# Editing a minibinder against a bacterial thioesterase

The target is a bacterial thioesterase.

Target sequence: MFDDAAYHMLYSVFGWTGSSDNENRIAWADVQHTIDYKAEVSAGDILEIEAKLTKIGNKSITIYYEMKNIGNNEVAATLQVISVLFDLQTRESVVISEDLKDLASKHFR

Starting binder sequence: SNIIAALPFALRFLARAASDNGESPEEGKMILQMLMEMLAELQREIAKSGGSKELRELAKEAQDFLVKVLKKLAKSQ

Predicted complex (target, then binder):
């Protein structure tokens, strides 16, 4: 089973969380994933994934991913993720600062 | 960049979790979701920076793995 460490590392590496590589007290935690399988894919297909921020809540964001098969221009799968901002020391959800909302919006445009 | 250093470890971790005997459908779905997120970020970084040879090879590797996982999940319902 996957653990949160691998997931946290991906967000930290790409830098959109507003944290440094090694001293992140605040982290995103995915609390819901919804995936929809739209069409078959084959080996050799070229896939392009777009990510879009569809909602910014007080303590959560919703990100929508669309995976498109470039060869036939069809959507192959979609993924919706709801992530909550979390304080790793208190283990409680936290309000998303205006700076972090701006950073997220710029990252997912 | 940190992406080149970190992503091979993340990809190997996902490959280990996905390959082999007894992977549950729930684990496969989680792996697919993480691969989609990873590939999206890899493609964003390549578009932004032009992509080193290593970064482009990682993206191809992630895509190939994503196709395998997606086909496996479709087969299992």
């Amino acid at each position: 089973m996957f653990d949160d460490a691998a997931y946290h590392m991906l967000y930290s590496v790409f830098g959109w969380t507003g944290s440094s590589d090694n001293e992140n007290r605040i982290a995103w935690a995915d609390v819901q994933h919804t995936i929809d399988y739209k069409a078959e894919v084959s080996a050799g297909d070229i896939l392009e994934i777009e990510a879009k921020l569809t909602k910014i809540g007080n303590k959560s964001i919703t990100i929508y991913y669309e995976m498109k098969n470039i060869g036939n221009n069809e959507v192959a799968a979609t993924l919706q993720v709801i992530s909550v901002l979390f304080d790793l020391q208190t283990r409680e959800s936290v309000v998303i600062s205006e700076d972090l909302k701006d950073l997220a919006s710029k990252h997912f445009r | 960049s940190n992406i080149i250093a970190a992503l091979p470890f993340a990809l190997r971790f996902l490959a280990r979790a996905a390959s082999d005997n007894g992977e549950s459908p729930e684990e496969g779905k989680m792996i697919l979701q993480m691969l989609m997120e990873m590939l999206a970020e890899l493609q964003r970084e390549i578009a932004k920076s032009g992509g080193s040879k290593e970064l482009r090879e990682l993206a191809k590797e992630a895509q190939d793995f994503l196709v395998k996982v997606l086909k496996k999940l479709a087969k299992s319902q």

All structures and binding outcomes here are computed predictions rather than measurements.

## 1. Binder position 67

The starting design is our first template, the design to which edits are made. Its Val67 rests against target Val41. How would leucine in place of Val67 change the interaction?

It likely wouldn't, according to the prediction. Leucine keeps that contact and reaches target Asp45 and Leu47, but binder Gln63 loses its hydrogen bond to the Asp45 backbone. Gain and loss may cancel, and the template keeps valine.

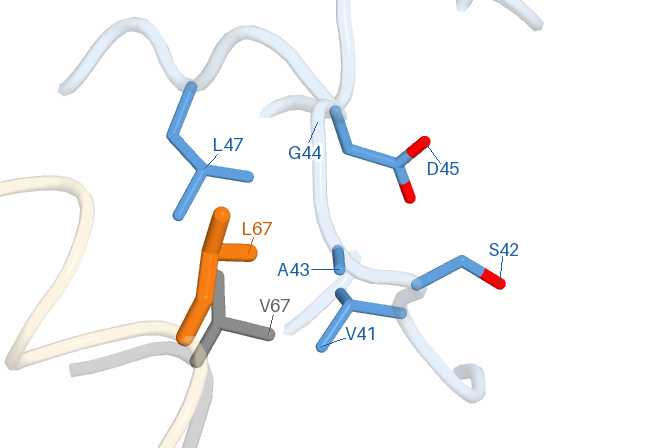
Leucine (orange) in place of Val67 (gray), with target residues in blue, including Val41, Asp45 and Leu47. Throughout, dashed lines are the polar contacts of just the one model drawn; only those that persist from model to model count as bonds in the text.

## 2. Binder position 17

Ala17, in the binder's first helix, touches target Phe2. What affinity change is expected from glutamine in place of Ala17?

None to speak of. Glutamine gives up that contact and only grazes target Met1, so its length seems to buy nothing. Alanine stays.

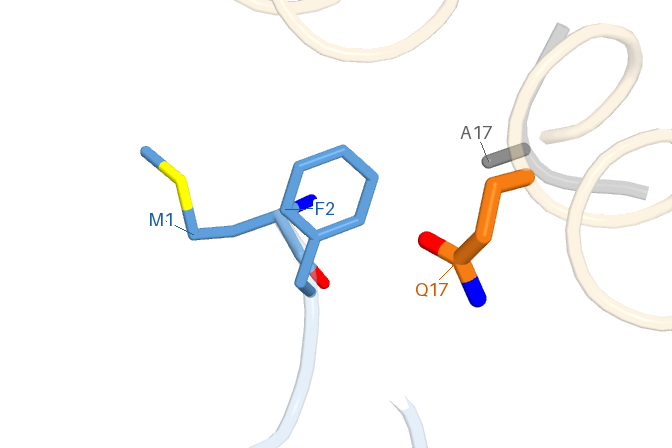
Glutamine in place of Ala17, beside target Met1 and Phe2.

## 3. Binder positions 3, 36 and 66

Binder Ile3 brushes target Val13, binder Met36 lies on target Ile49 and Leu79, and binder Leu66 meets target Met67. Would you judge the binder better or worse with tryptophan in place of Ile3, leucine in place of Met36 and tryptophan in place of Leu66?

It is predicted to be far worse, and the template stands. The mutant cannot be placed reliably on the target. Bulky rings or a branched leucine might fit poorly, but no single edit can be blamed.

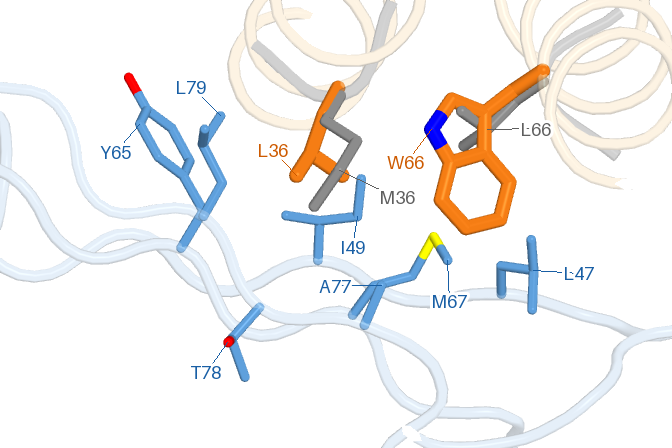
Leucine in place of Met36 and tryptophan in place of Leu66, overlaid on the template's pose near target Ile49, Met67 and Leu79.

## 4. Binder positions 32, 40 and 41

Along the binder's second helix, Leu32 touches target Ile35 and Tyr37, Ala40 touches target Ile49 and Tyr65, and Glu41 meets target Phe14 and hydrogen-bonds to target His107. Do glutamate in place of Leu32, glycine in place of Ala40 and lysine in place of Glu41 disrupt association?

Yes, predicted association is severely disrupted, and the edits are dropped. No dependable arrangement emerges. Charge on a hydrophobic patch, a helix-loosening glycine and a charge reversal could each contribute.

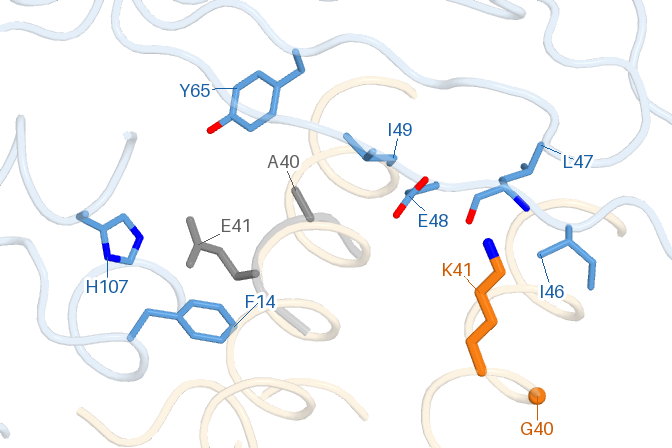
Lysine in place of Glu41 and glycine in place of Ala40, overlaid on the template's pose near target Phe14, Ile49 and His107.

## 5. Binder position 13

Phe13, in the binder's first helix, sits against target Phe2 and Ala6. How would tyrosine in place of Phe13 alter the interaction?

Its modelled strength would hardly move. Tyrosine holds the same contacts, suggesting that the ring does the work and the hydroxyl adds little. Phenylalanine is retained.

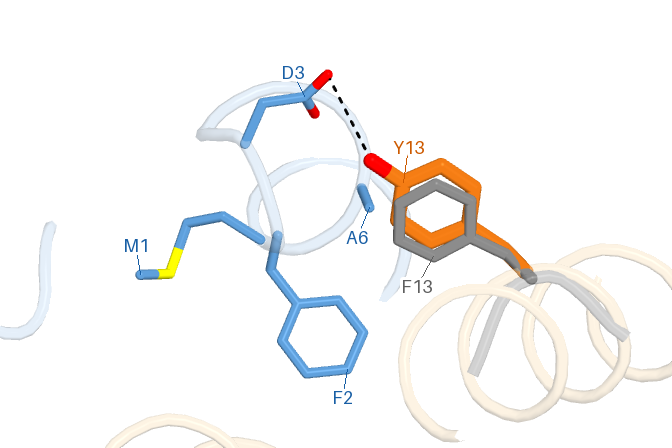
Tyrosine in place of Phe13, beside target Phe2 and Ala6.

## 6. Binder positions 10, 33 and 63

Binder Ala10 skims target Leu10. Binder Gln33 hydrogen-bonds to target His33, and binder Gln63 to the backbone of target Asp45 and Leu47. What should happen to affinity with methionine in place of Ala10, tyrosine in place of Gln33 and tryptophan in place of Gln63?

A large decrease is predicted, so the template is unchanged. The complex is too uncertain to show contacts, though all three side chains grow, and crowding or lost hydrogen bonds are plausible causes.

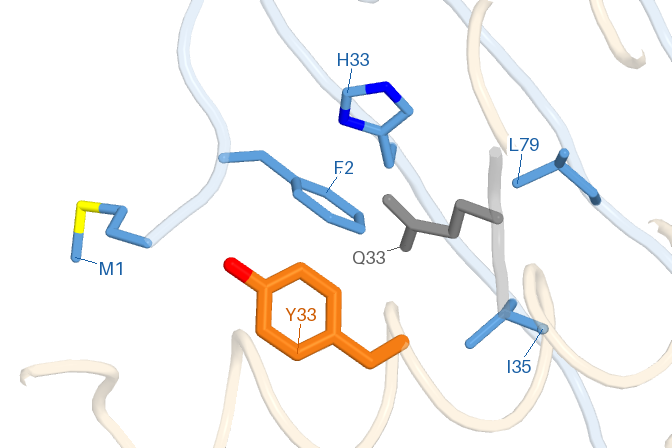
Tyrosine in place of Gln33, overlaid on the template's pose near target His33, Ile35 and Leu79.

## 7. Binder positions 14, 29 and 63

Binder Leu14 contacts target Phe2, binder Lys29 grazes target Ile35 and Tyr37, and binder Gln63 bonds to the target's backbone. Do valine in place of Leu14, glutamate in place of Lys29 and phenylalanine in place of Gln63 make a better or a worse binder?

A much worse one in the prediction, and none is kept. Again there is no trustworthy placement. Phenylalanine cannot make glutamine's hydrogen bonds, which may matter, but the other edits remain suspects.

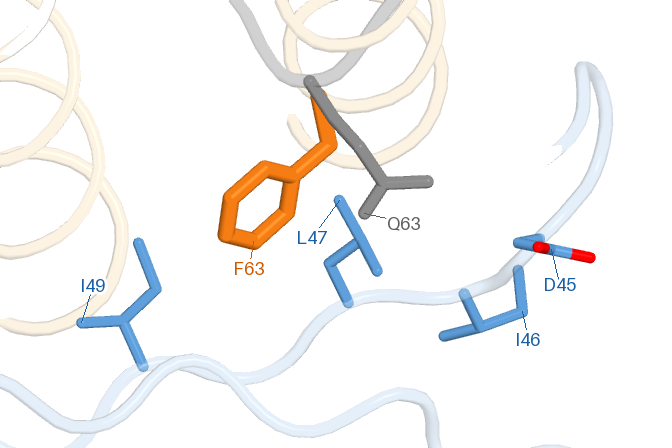
Phenylalanine in place of Gln63, overlaid on the template's pose near target Asp45, Ile46 and Leu47.

## 8. Binder positions 33, 38 and 39

In the binder's second helix, Gln33 bonds to target His33, Met38 lightly touches target Leu10 and Phe14, and Leu39 leans on target Ile49. Is association disrupted by glutamate in place of Gln33, alanine in place of Met38 and glutamate in place of Leu39?

Yes, computed association weakens, and the template stays. Binder Glu33 keeps the hydrogen bond but lies near target Asp30, binder Ala38 meets target Phe14, and binder Glu39 scarcely reaches target Ile49. Charge repulsion and poorer hydrophobic packing may share the blame.

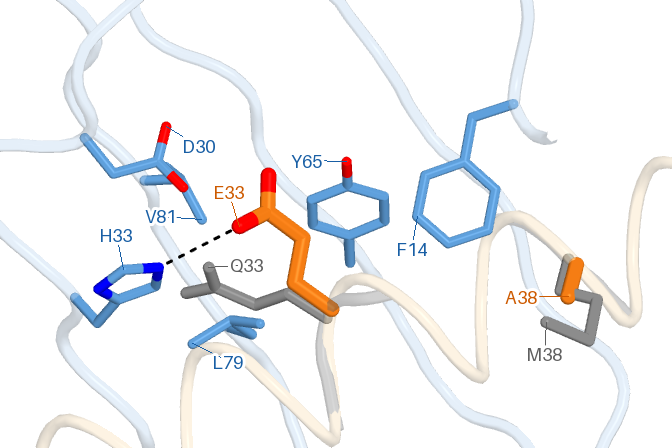
Glutamate in place of Gln33 and alanine in place of Met38, with the template overlaid on the mutant's pose near target Phe14, Asp30 and His33.

## 9. Binder position 38

Binder Met38 makes only glancing contact with target Leu10 and Phe14. How would aspartate in place of Met38, alone, change the interaction?

It would weaken the predicted interaction greatly, so methionine stays. No reliable complex is available to inspect. Aspartate is charged and a poor helix former, so it may be costly beside these hydrophobic residues or may unsettle the binder's own fold.

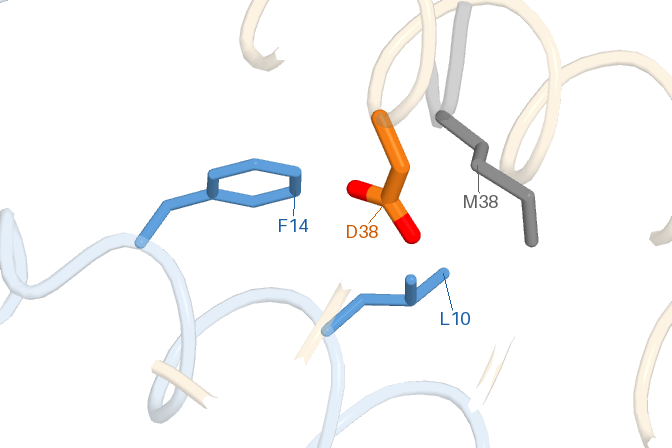
Aspartate in place of Met38, overlaid on the template's pose near target Leu10 and Phe14.

## 10. Binder position 40

Binder Ala40 offers just a methyl group to target Ile49 and Tyr65. What is the expected affinity change with lysine in place of Ala40?

An increase, and this mutant becomes the template. Lysine stretches along a target strand, touching Ile49, Glu50 and Ala51, while binder Gln33 gains a hydrogen bond to target Tyr65. Although some contacts elsewhere are lost, the long side chain probably helps by covering surface that alanine cannot reach.

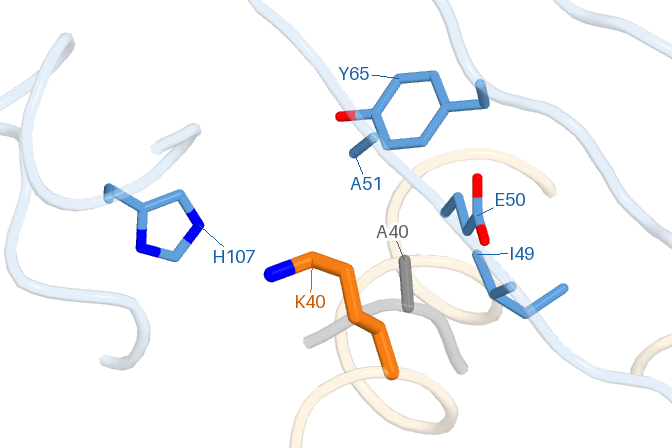
Lysine in place of Ala40, beside target Ile49, Glu50 and Ala51.

## 11. Binder positions 3, 9 and 31

In the new template, Ile3 touches target Phe14, Phe9 touches target Met9, and Ile31 brushes target Tyr7. Would you call the binder better or worse with methionine in place of Ile3, isoleucine in place of Phe9 and phenylalanine in place of Ile31?

Neither; predicted binding stays comparable. Binder Met3 spans target Val13 and Phe14, and binder Phe31 finds target Phe2, but binder Ile9 has no lasting contact. These changes may offset one another, and none is carried forward.

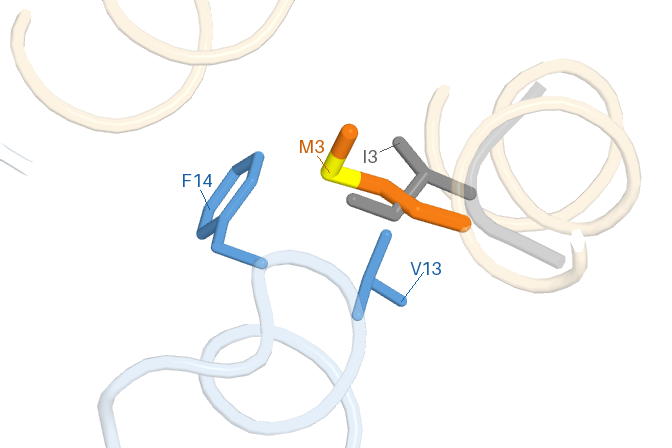
Methionine in place of Ile3, beside target Val13 and Phe14.

## 12. Binder position 3

Ile3, near the start of the binder, rests on target Phe14. Does threonine in place of Ile3 disrupt association?

No, modelled association is essentially unaffected. Threonine instead touches target Val13 and hydrogen-bonds to its backbone, apparently an even trade. The template keeps isoleucine.

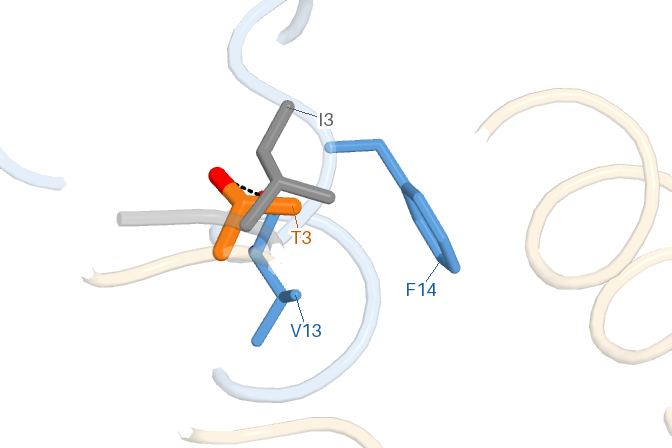
Threonine in place of Ile3, beside target Val13 and Phe14.

## 13. Binder positions 14, 33 and 43

Binder Leu14 now touches target Leu10. Binder Gln33 hydrogen-bonds to target His33 and Tyr65, and binder Gln43 to the backbone of target Leu47 and Ile49. How would the interaction respond to tyrosine in place of Leu14, phenylalanine in place of Gln33 and methionine in place of Gln43?

It is predicted to weaken, and the edits are set aside. Binder Tyr14 still meets target Leu10, and binder Phe33 lies against target Tyr11, Asp30, Ile63, Tyr65 and Val81, but binder Met43 finds no stable partner. The new contacts seemingly fail to repay the hydrogen bonds of both glutamines.

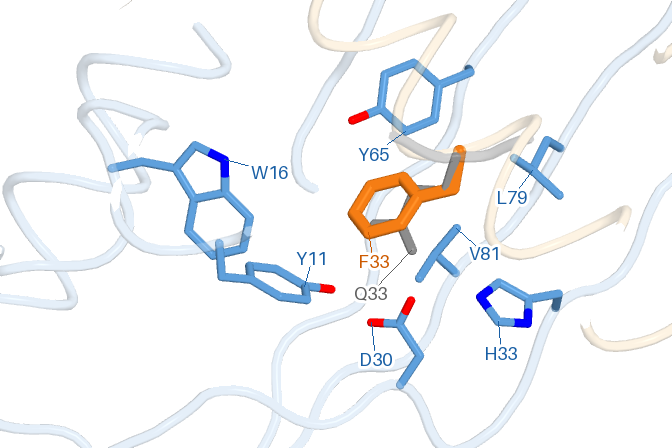
Phenylalanine in place of Gln33, among target Tyr11, Asp30, His33, Tyr65 and Val81.

## 14. Binder positions 34, 39 and 63

Binder Met34 nestles among target Tyr7, Leu10, Tyr11 and Phe14, binder Leu39 touches target Ile49, and binder Gln63 bonds to the backbone of target Asp45 and Leu47. What affinity change would you expect from glutamine in place of Met34, tyrosine in place of Leu39 and tryptophan in place of Gln63?

A steep decrease is computed, and the template holds. The binder's placement is unresolved. Every mutant with an aromatic ring at binder position 63 has fared this way, which suggests that the glutamine matters, although it is never edited alone.

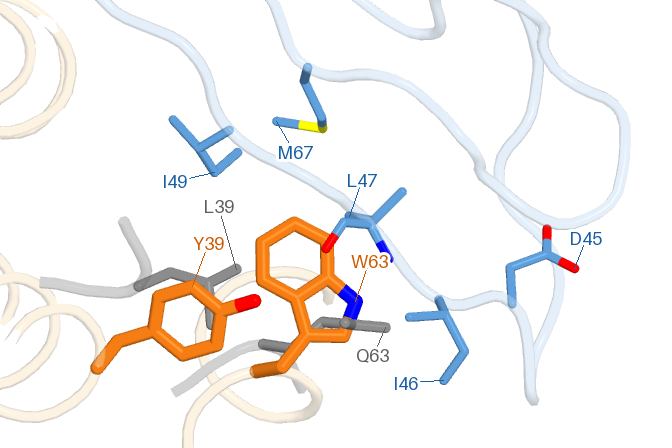
Tryptophan in place of Gln63 and tyrosine in place of Leu39, overlaid on the template's pose near target Asp45, Leu47 and Ile49.

## 15. Binder positions 33, 40 and 74

Binder Gln33 bonds to target His33 and Tyr65, binder Lys40 runs along target Ile49 to Ala51, and Ala74, in the binder's third helix, touches target Tyr37. Is the binder better or worse with alanine in place of Gln33, phenylalanine in place of Lys40 and methionine in place of Ala74?

Better, by prediction, and all three edits enter the template. Binder Phe40 keeps lysine's contacts and adds target Tyr65 and Phe108. Binder Met74 extends from target Tyr37 to Ala39 and Glu40, while binder Ala33 gives up the hydrogen bonds and fits against target His33 and Leu79. Broader nonpolar packing probably helps, but the credit belongs to the set.

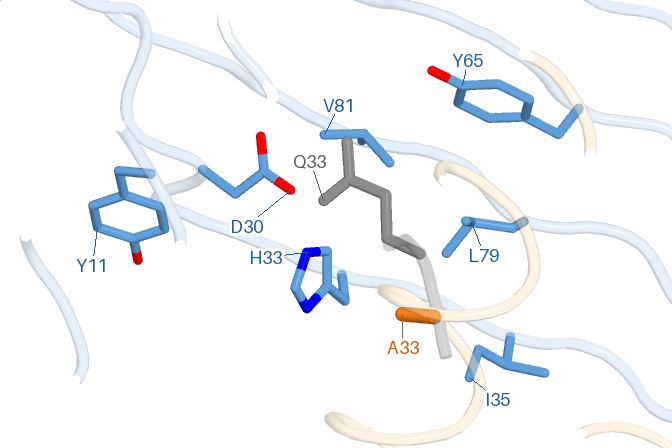
Alanine in place of Gln33, near target His33, Tyr65 and Leu79.

## 16. Binder position 32

Binder Leu32 lies against target Ile35 and Tyr37. Does phenylalanine in place of Leu32 disrupt association?

No, predicted association is about the same. The ring keeps both partners and reaches target Ala77, which binder Met36 releases. Either hydrophobic side chain appears adequate, and leucine stays.

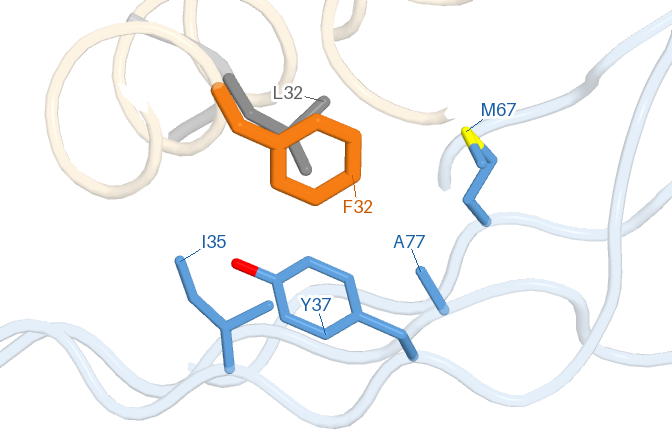
Phenylalanine in place of Leu32, beside target Ile35, Tyr37 and Ala77.

## 17. Binder positions 3, 37 and 71

Binder Ile3 touches target Phe14. Binder Glu37 meets target Phe14 and Tyr65 near the like charge of target Asp30, and binder Lys71 skims target Val41 and Ser42. How would leucine in place of Ile3, methionine in place of Glu37 and glutamine in place of Lys71 change the interaction?

Little change is predicted, so the template remains. Binder Leu3 shifts to target Val13, binder Met37 preserves the packing without the charge, and binder Gln71 hydrogen-bonds to the backbone of target Val41. The contacts do not explain why this brings no gain.

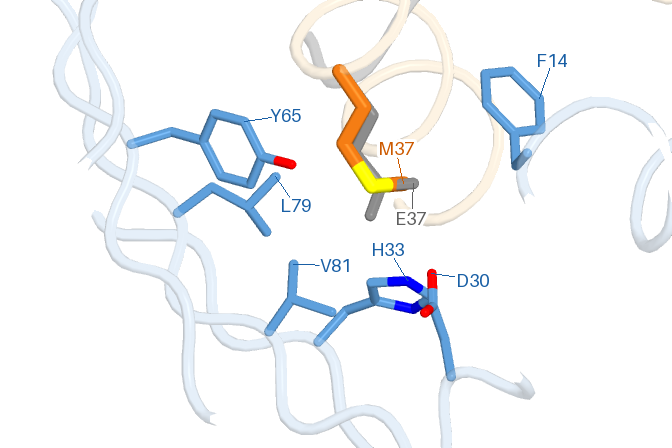
Methionine in place of Glu37, near target Phe14, Asp30 and Tyr65.

## 18. Binder positions 7, 34 and 41

Binder Leu7 grazes target Val13, binder Met34 rests on target Leu10 and Phe14, and binder Glu41 hydrogen-bonds to target His107. What affinity change is expected with valine in place of Leu7, glutamate in place of Met34 and aspartate in place of Glu41?

Nothing appreciable, and the edits are not adopted. Binder Glu34 loses the packing and sits near negatively charged target Asp30. However, binder Val7 and Asp41 touch target Phe14, Asp41 keeps the histidine bond, and binder Arg44 gains hydrogen bonds to the backbone of target Lys106 and His107, which may compensate.

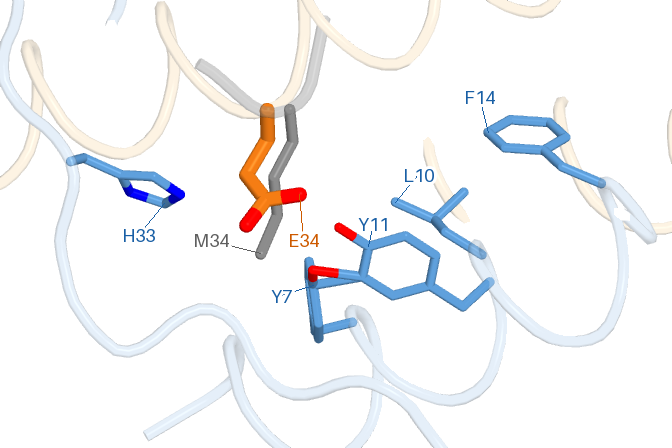
Glutamate in place of Met34, near target Tyr7, Leu10 and Phe14.

## What does this target want from a binder?

The best design is mutant 15, predicted to bind far better than the start. It carries alanine in place of Gln33, phenylalanine in place of Ala40 and methionine in place of Ala74.

Final binder sequence: SNIIAALPFALRFLARAASDNGESPEEGKMILAMLMEMLFELQREIAKSGGSKELRELAKEAQDFLVKVLKKLMKSQ

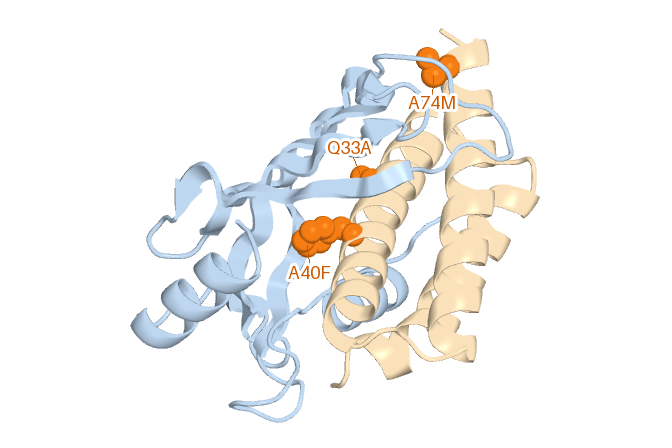
The whole final complex, with the target pale blue, the binder pale orange and the side chains that differ from the start as orange spheres.

The predictions favor a mostly hydrophobic interface centered on the binder's second helix, where Leu32, Met36, Leu39 and Phe40 cover the target's strands. Position 40 gives the clearest lesson: lysine alone improves on alanine, and phenylalanine features in the best design, suggesting a need for reach along target Ile49 to Ala51. Alanine suits binder position 33 in that design, whereas glutamate and aromatic rings there appear only in poorer combinations.

On either side, binder Phe13, Leu14 and Ala17 cover target Phe2, and binder Leu70, Leu73 and Met74 gather around target Tyr37. The predictions also favor keeping binder Gln43 and Gln63 for hydrogen bonds to the target's backbone, and an acidic side chain at binder position 41 for target His107. Modest edits at binder positions 3, 13, 17, 32 and 67 make little predicted difference.

They argue most directly against aspartate at binder position 38, however slight the original contact looks. With less certainty, because these edits come in groups, they also disfavor aromatic rings at binder position 63, glycine at 40, and negative charge at the hydrophobic positions 32 and 39.